Designing a nanobody against a Halorhabdus S16 protease

A tryptophan, the bulkiest residue of the site, sits on a helix of the target, an S16 family serine protease from Halorhabdus. Charged residues share that helix, and loops rich in aspartate lie nearby. All structures and outcomes here come from a prediction model, and real binding may differ.

Target sequence: METLEDSQDVLGVFAGVNRSGIEPTRESVSLYAYSTRSGDGIAIPATVVSIPVDGLYTDISDVAQTSDVQRSMARAWTVASESDTPPAHQGAVLQLQPPSEWGTVGGGSAALSLALGFAGTNSCTRINESVAATGGLTTDGTIVDVQYVREKAQTASDRGIQVFLVPQIRVLM

Starting nanobody: DVQLQASGGGSVQAGGSLRLSCVASQNVMDEYLLGWYRQVPGSQRERVALIRYSRIKYAGSVEGRFTISRDNAKNSIYLQMNNLKPEDSAVYYCRAQYFNIYWGQGTQVTVSS

Co-folded model of the target and the binder:
Amino acid sequence: METLEDSQDVLGVFAGVNRSGIEPTRESVSLYAYSTRSGDGIAIPATVVSIPVDGLYTDISDVAQTSDVQRSMARAWTVASESDTPPAHQGAVLQLQPPSEWGTVGGGSAALSLALGFAGTNSCTRINESVAATGGLTTDGTIVDVQYVREKAQTASDRGIQVFLVPQIRVLM
Amino acid sequence: DVQLQASGGGSVQAGGSLRLSCVASQNVMDEYLLGWYRQVPGSQRERVALIRYSRIKYAGSVEGRFTISRDNAKNSIYLQMNNLKPEDSAVYYCRAQYFNIYWGQGTQVTVSS
Repeated sequence: METLEDSQDVLGVFAGVNRSGIEPTRESVSLYAYSTRSGDGIAIPATVVSIPVDGLYTDISDVAQTSDVQRSMARAWTVASESDTPPAHQGAVLQLQPPSEWGTVGGGSAALSLALGFAGTNSCTRINESVAATGGLTTDGTIVDVQYVREKAQTASDRGIQVFLVPQIRVLM
Repeated sequence: DVQLQASGGGSVQAGGSLRLSCVASQNVMDEYLLGWYRQVPGSQRERVALIRYSRIKYAGSVEGRFTISRDNAKNSIYLQMNNLKPEDSAVYYCRAQYFNIYWGQGTQVTVSS
């Protein structure tokens, strides 16, 4: 997994994509976190891009460059790749740019949402805009419980999410 | 760094069999998504078979004819290819995916009518 921190590294990846002649597929997801600073759930926008170039790449701000985010991405990518709806192409980019004033962002609960995003890059399985998720993943793909589900669900509801998937599946009410 | 070494390719008549092997230089058997891909010139590599823990997936075009297996003690995966068809001709690559993506160097399979 490589982090795209240098503009020349970014240009190199996209030059490879352009030479392939195959269009990248993008999927937007929101990652739900809890801010101990505000006491609220927060929605962090992320984009997953399936690309026709080998590699797993990150375009992530410094506050999101944590081992939890990296682990969640690797698990999500692996789980999606072994599914019936694998990512559309052989490589991937995660774009995640939370504001620096939020401090370092923990990412263990992002894995399920990222897996859905990677699988959603397959044109047959596009994610419904009114559905969101939170949850961790083990290495073998088992969904792991997470904290602050009530706060996250409130934020999802405020953003118009109709169905919020959690480790024990629940409908946002 | 992990090195993957694929072997076992060759030429065979349609209806024949081949067995591919892939050996890893380090243990990748527990967490990595392991598999076989194939490529003909001018095309993308396509997924043939995947294995992770006890879960196995096949491409529809090879299901029932190909069998992926693993030997954890030897850090190896295998692809038994039966009832080979000319359209199975390709370079076959093994792959290990988790934090990093590792590819073998490929082994040529050629199936003649």

Residues are numbered sequentially along each chain, not by an antibody scheme. Each step makes one mutation in the nanobody and compares it with the running best, initially the starting design.

1. What does lysine 57 to phenylalanine do in CDR2? The variant is predicted to bind more weakly. Lys57 forms a salt bridge with the target's Asp84, whereas with Phe57 the model cannot place the nanobody reliably. An uncharged ring probably suits this acidic loop poorly.

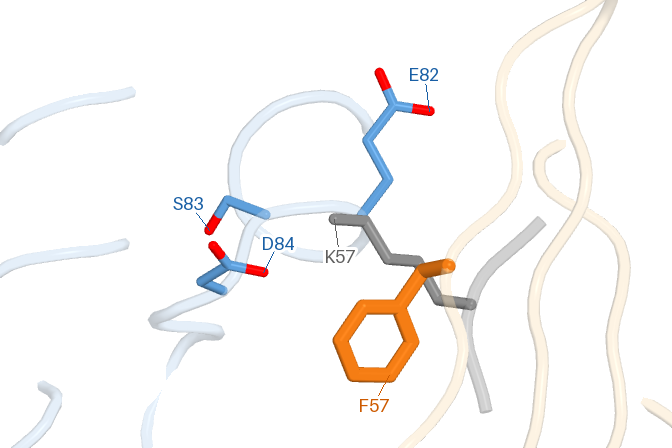
Lysine 57 to phenylalanine, with the old side chain gray, the new one orange, and target residues Glu82, Ser83 and Asp84 blue. Here and below, any dashes link polar atoms that lie close in one sampled model; the text counts only contacts that most of the models share.

2. How does leucine 33 to glycine fare in CDR1? Predicted binding is much weaker. Leu33 rests against Ser81 and Glu82 on the target helix. Glycine has no side chain to supply that packing, and no dependable binding position emerges.

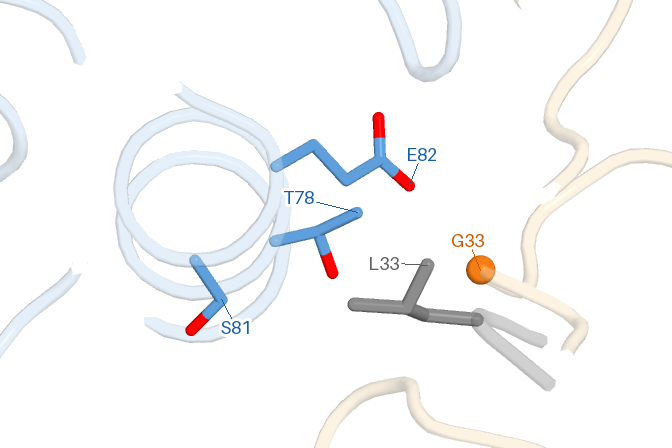
Leucine 33 to glycine, beside the target's Thr78, Ser81 and Glu82.

3. What follows from tyrosine 98 to arginine in CDR3? This gives a poorer predicted binder. Tyr98 lies against the target's Ala74 and Arg75, while the variant's placement is uncertain. Losing the ring may cost packing, and the new positive charge may repel Arg75.

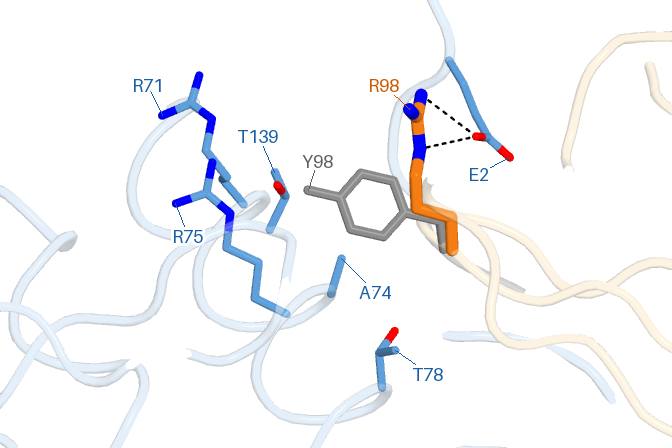
Tyrosine 98 to arginine, near the target's Arg71, Ala74 and Arg75.

4. And glutamine 97 to tyrosine, next door? The mutation is computed to be strongly unfavorable. Gln97 packs against the target's Trp77 and hydrogen-bonds to Ser81. Tyrosine yields no trustworthy complex, perhaps because its rigid ring cannot reproduce both interactions.

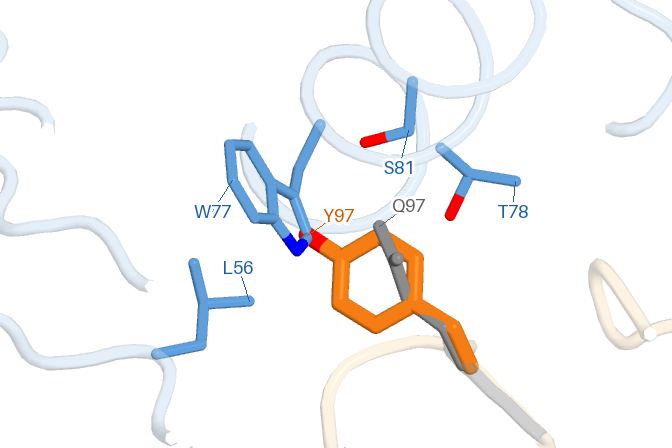
Glutamine 97 to tyrosine, overlaid on the earlier design's pose, with the target's Trp77, Thr78 and Ser81.

5. What about glutamine 97 to phenylalanine? It is predicted to bind far more weakly, with no reliable arrangement of the chains. A ring could in principle stack on the target's Trp77, but phenylalanine cannot replace glutamine's hydrogen bond to Ser81.

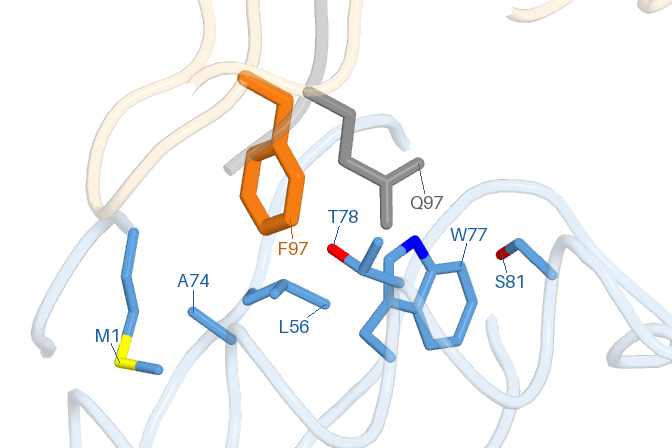
Glutamine 97 to phenylalanine, near the target's Trp77, Thr78 and Ser81.

6. What is the effect of leucine 33 to tyrosine? Predicted binding is far weaker. Leucine's contact with the target's Ser81 and Glu82 gives way to an unresolved interface. With both glycine and tyrosine faring badly, the space probably calls for an intermediate size.

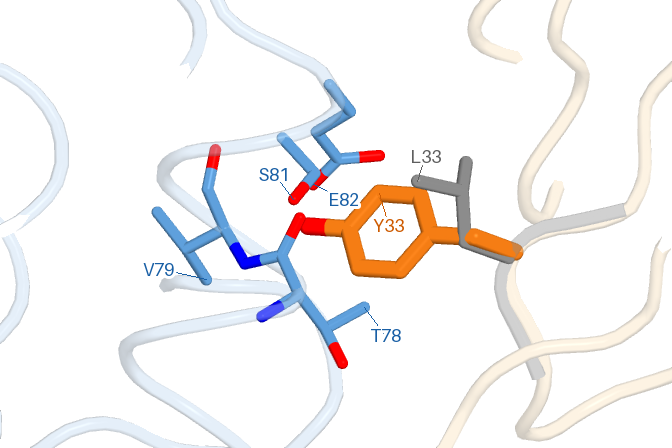
Leucine 33 to tyrosine, overlaid on the earlier design's pose, with the target's Thr78, Ser81 and Glu82.

7. How does tyrosine 98 to alanine compare? The result is a poorer predicted binder, which the model cannot position with confidence. A methyl group offers the target's Ala74 and Arg75 little surface. Since alanine is neutral, losing the ring may be what it shares with the arginine variant.

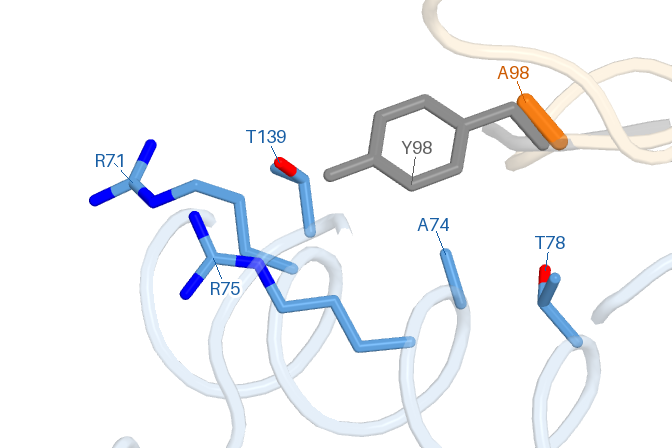
Tyrosine 98 to alanine, near the target's Ala74, Arg75 and Thr78.

8. What happens with glutamine 97 to valine? This is computed to be highly unfavorable, and the binding position is unclear. Short, branched and nonpolar, valine cannot hydrogen-bond to the target's Ser81 and may fall short of Trp77.

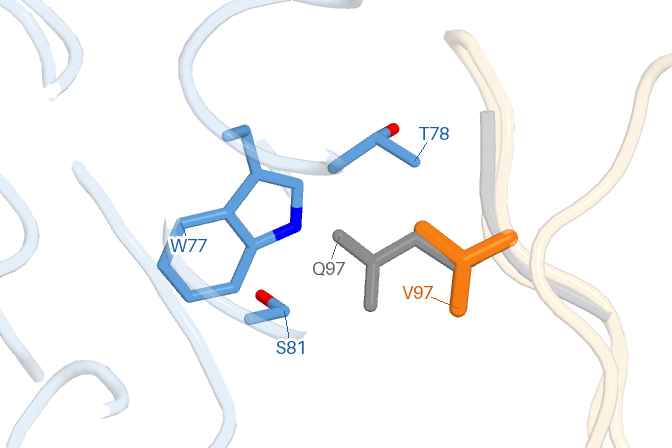
Glutamine 97 to valine, overlaid on the earlier design's pose, with the target's Trp77, Thr78 and Ser81.

9. What does tyrosine 98 to phenylalanine bring? The variant is predicted to bind more tightly and becomes the running best. Phe98 keeps the packing on the target's Ala74 and Arg75, so the ring appears useful and the hydroxyl dispensable. The nanobody's Glu31 also gains a salt bridge to Arg75 and contact with Thr139, which may contribute.

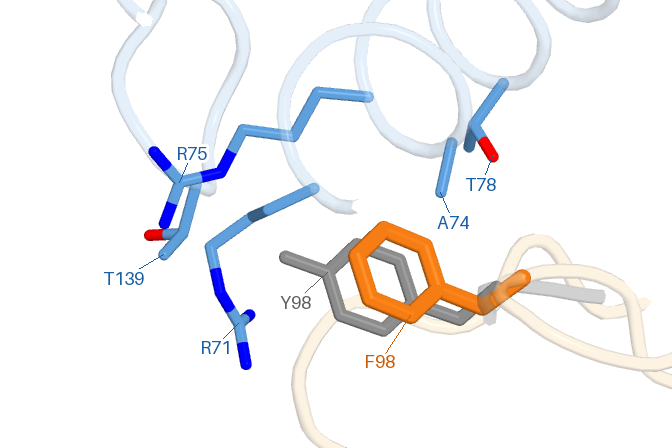
Tyrosine 98 to phenylalanine, with the target's Ala74, Arg75 and Thr139.

10. With Phe98 in place, how does leucine 33 to valine do? Predicted binding is much weaker, with no convincing complex. Valine is hydrophobic too, but shorter and branched nearer the backbone. Packing against the target's Ser81 and Glu82 seems to depend on leucine's reach and shape.

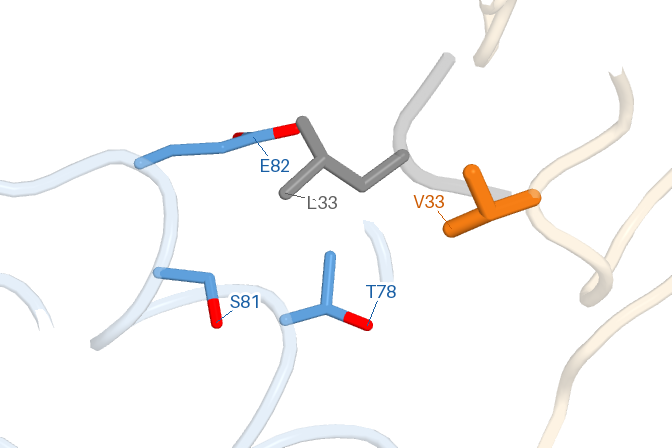
Leucine 33 to valine, beside the target's Thr78, Ser81 and Glu82.

11. What comes of arginine 52 to proline in CDR2? It makes a far poorer predicted binder, of uncertain placement. Arg52 forms a salt bridge with the target's Glu82, hydrogen-bonds to the Thr139 backbone, and packs on Thr78, Glu82 and Asp140. Proline offers neither charge nor a hydrogen-bond donor, and may also distort the loop.

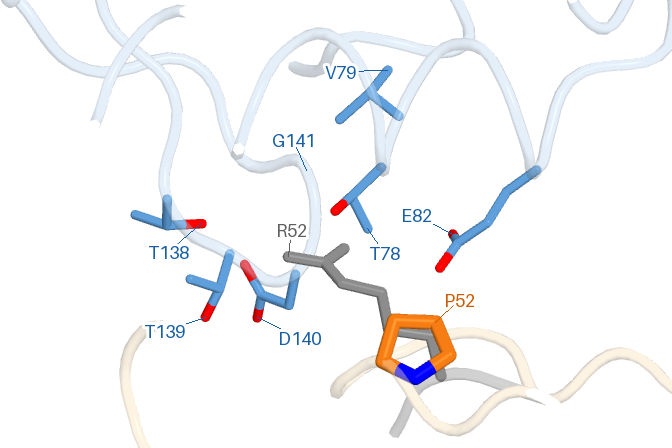
Arginine 52 to proline, near the target's Glu82, Thr139 and Asp140.

12. How does isoleucine 101 to valine fare in CDR3? Predicted binding is stronger, and Val101 joins Phe98 in the running best. Isoleucine touches the target's Asp54 and Gly55; valine keeps Asp54 and trades Gly55 for Trp77. Phe98 also gains contact with Thr78, suggesting that the smaller side chain lets the loop settle against the helix.

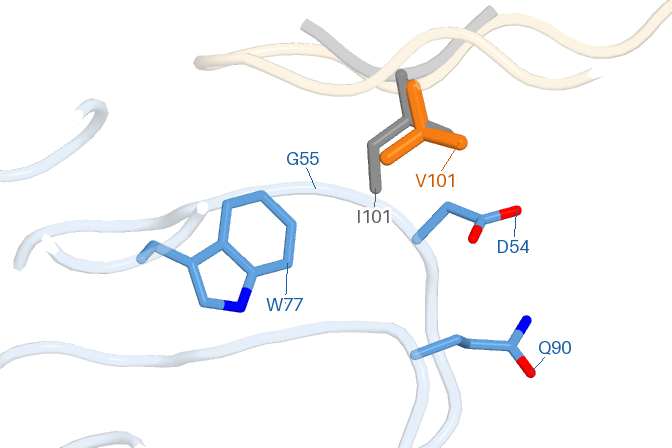
Isoleucine 101 to valine, with the target's Asp54, Gly55 and Trp77.

13. What about valine 101 to methionine? The mutation is computed to be strongly unfavorable. Yet Met101 keeps valine's contacts with the target's Asp54 and Trp77 and adds Gly55 and Leu56. Elsewhere, the nanobody's Arg47 gains a hydrogen bond to the Ser81 backbone, while Arg52 stops packing on Glu82 and Phe98 on Thr78. These contacts do not explain so large a drop, though the longer side chain may crowd the site.

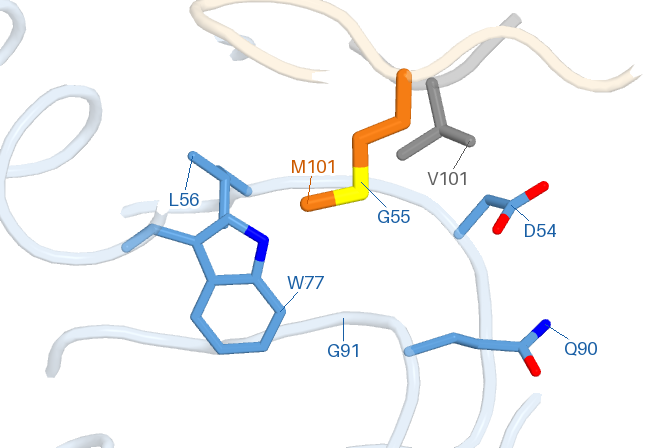
Valine 101 to methionine, with the target's Asp54, Gly55, Leu56 and Trp77.

14. What does tyrosine 53 to glycine do in CDR2? This is a better predicted binder, and Gly53 is carried forward with Phe98 and Val101. Tyr53 packs on the target's Thr139 and Asp140, whereas glycine only grazes Asp140. The nanobody's Arg95 loses a salt bridge to Asp54, and Arg47, Arg52 and Phe98 change just as in step 13. The contacts leave the gain unexplained; glycine's flexibility may help the loop fit.

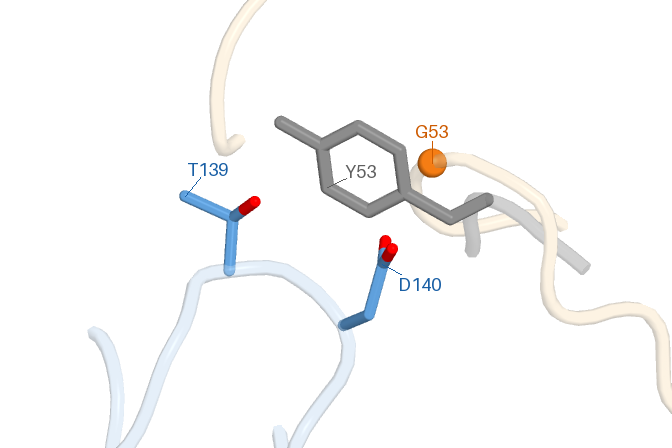
Tyrosine 53 to glycine, beside the target's Thr139 and Asp140.

15. What follows from arginine 52 to tryptophan? The variant is predicted to bind much more weakly and has no credible placement. Arg52 now pairs with the target's Glu82, packs on Val79 and Asp140, and hydrogen-bonds to the Thr139 and Asp140 backbones. Like proline, tryptophan lacks the positive, multi-donor tip that probably ties helix and loop together.

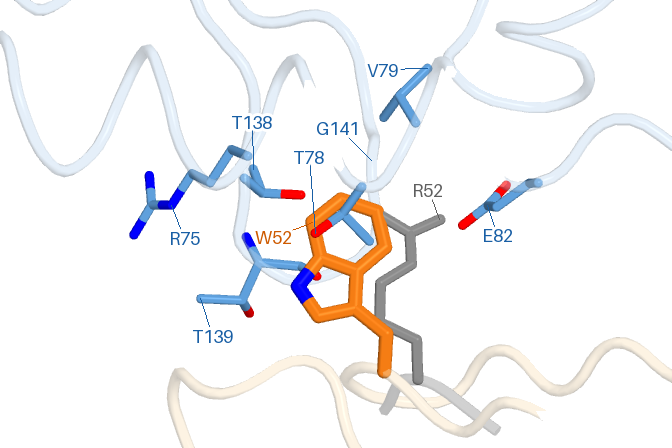
Arginine 52 to tryptophan, near the target's Val79, Glu82 and Thr139.

16. How does glutamine 97 to glutamate compare? Predicted binding is far weaker, and the interface is left undefined. Gln97 packs on the target's Trp77 and Thr78 and hydrogen-bonds to Ser81. Glutamate has nearly the same shape but is charged and loses the amide's donor. All four replacements here therefore suggest that the neutral amide matters.

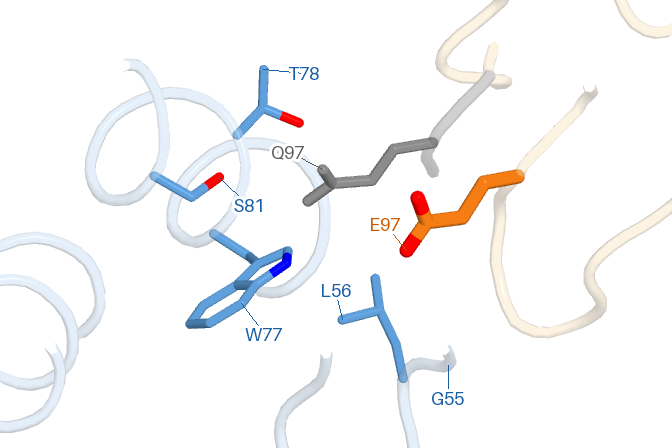
Glutamine 97 to glutamate, near the target's Trp77, Thr78 and Ser81.

The overall best design comes from step 14 and carries Gly53, Phe98 and Val101. It is a far better predicted binder than the start, although confidence in its interface is only moderate.

Final nanobody: DVQLQASGGGSVQAGGSLRLSCVASQNVMDEYLLGWYRQVPGSQRERVALIRGSRIKYAGSVEGRFTISRDNAKNSIYLQMNNLKPEDSAVYYCRAQFFNVYWGQGTQVTVSS

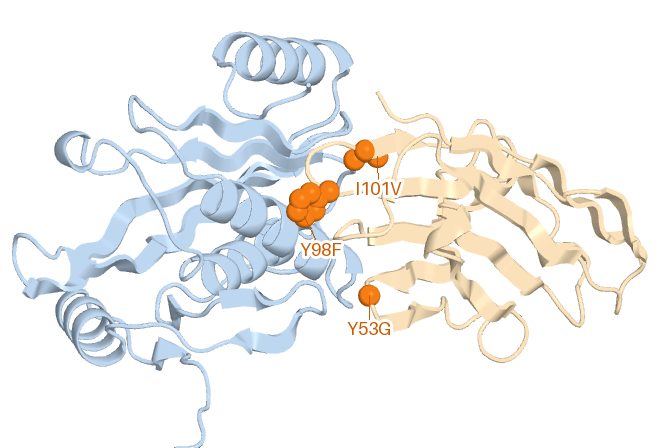
The final complex, with the target pale blue, the nanobody pale orange, and side chains that differ from the start as orange spheres.

What does this target want from a binder? Along its helix, the predictions favor nanobody Leu33 against Ser81 and Glu82, Gln97 against Trp77 and Ser81, and an aromatic ring at 98, preferably phenylalanine, against Ala74 and Arg75. Toward the acidic Glu82 and Asp84, they favor the positive side chains of Arg52 and Lys57. The nanobody's Glu31, Arg47, Arg55, Phe99 and Trp103 also make modelled contacts, but their importance is untested.

The predictions also favor compact residues in two places: valine at 101, beside the target's Trp77, and glycine at 53. They argue against resizing Leu33, replacing the amide at 97, removing the ring at 98, giving up the charge at 52 or 57, and lengthening 101 to methionine, even though that adds contacts.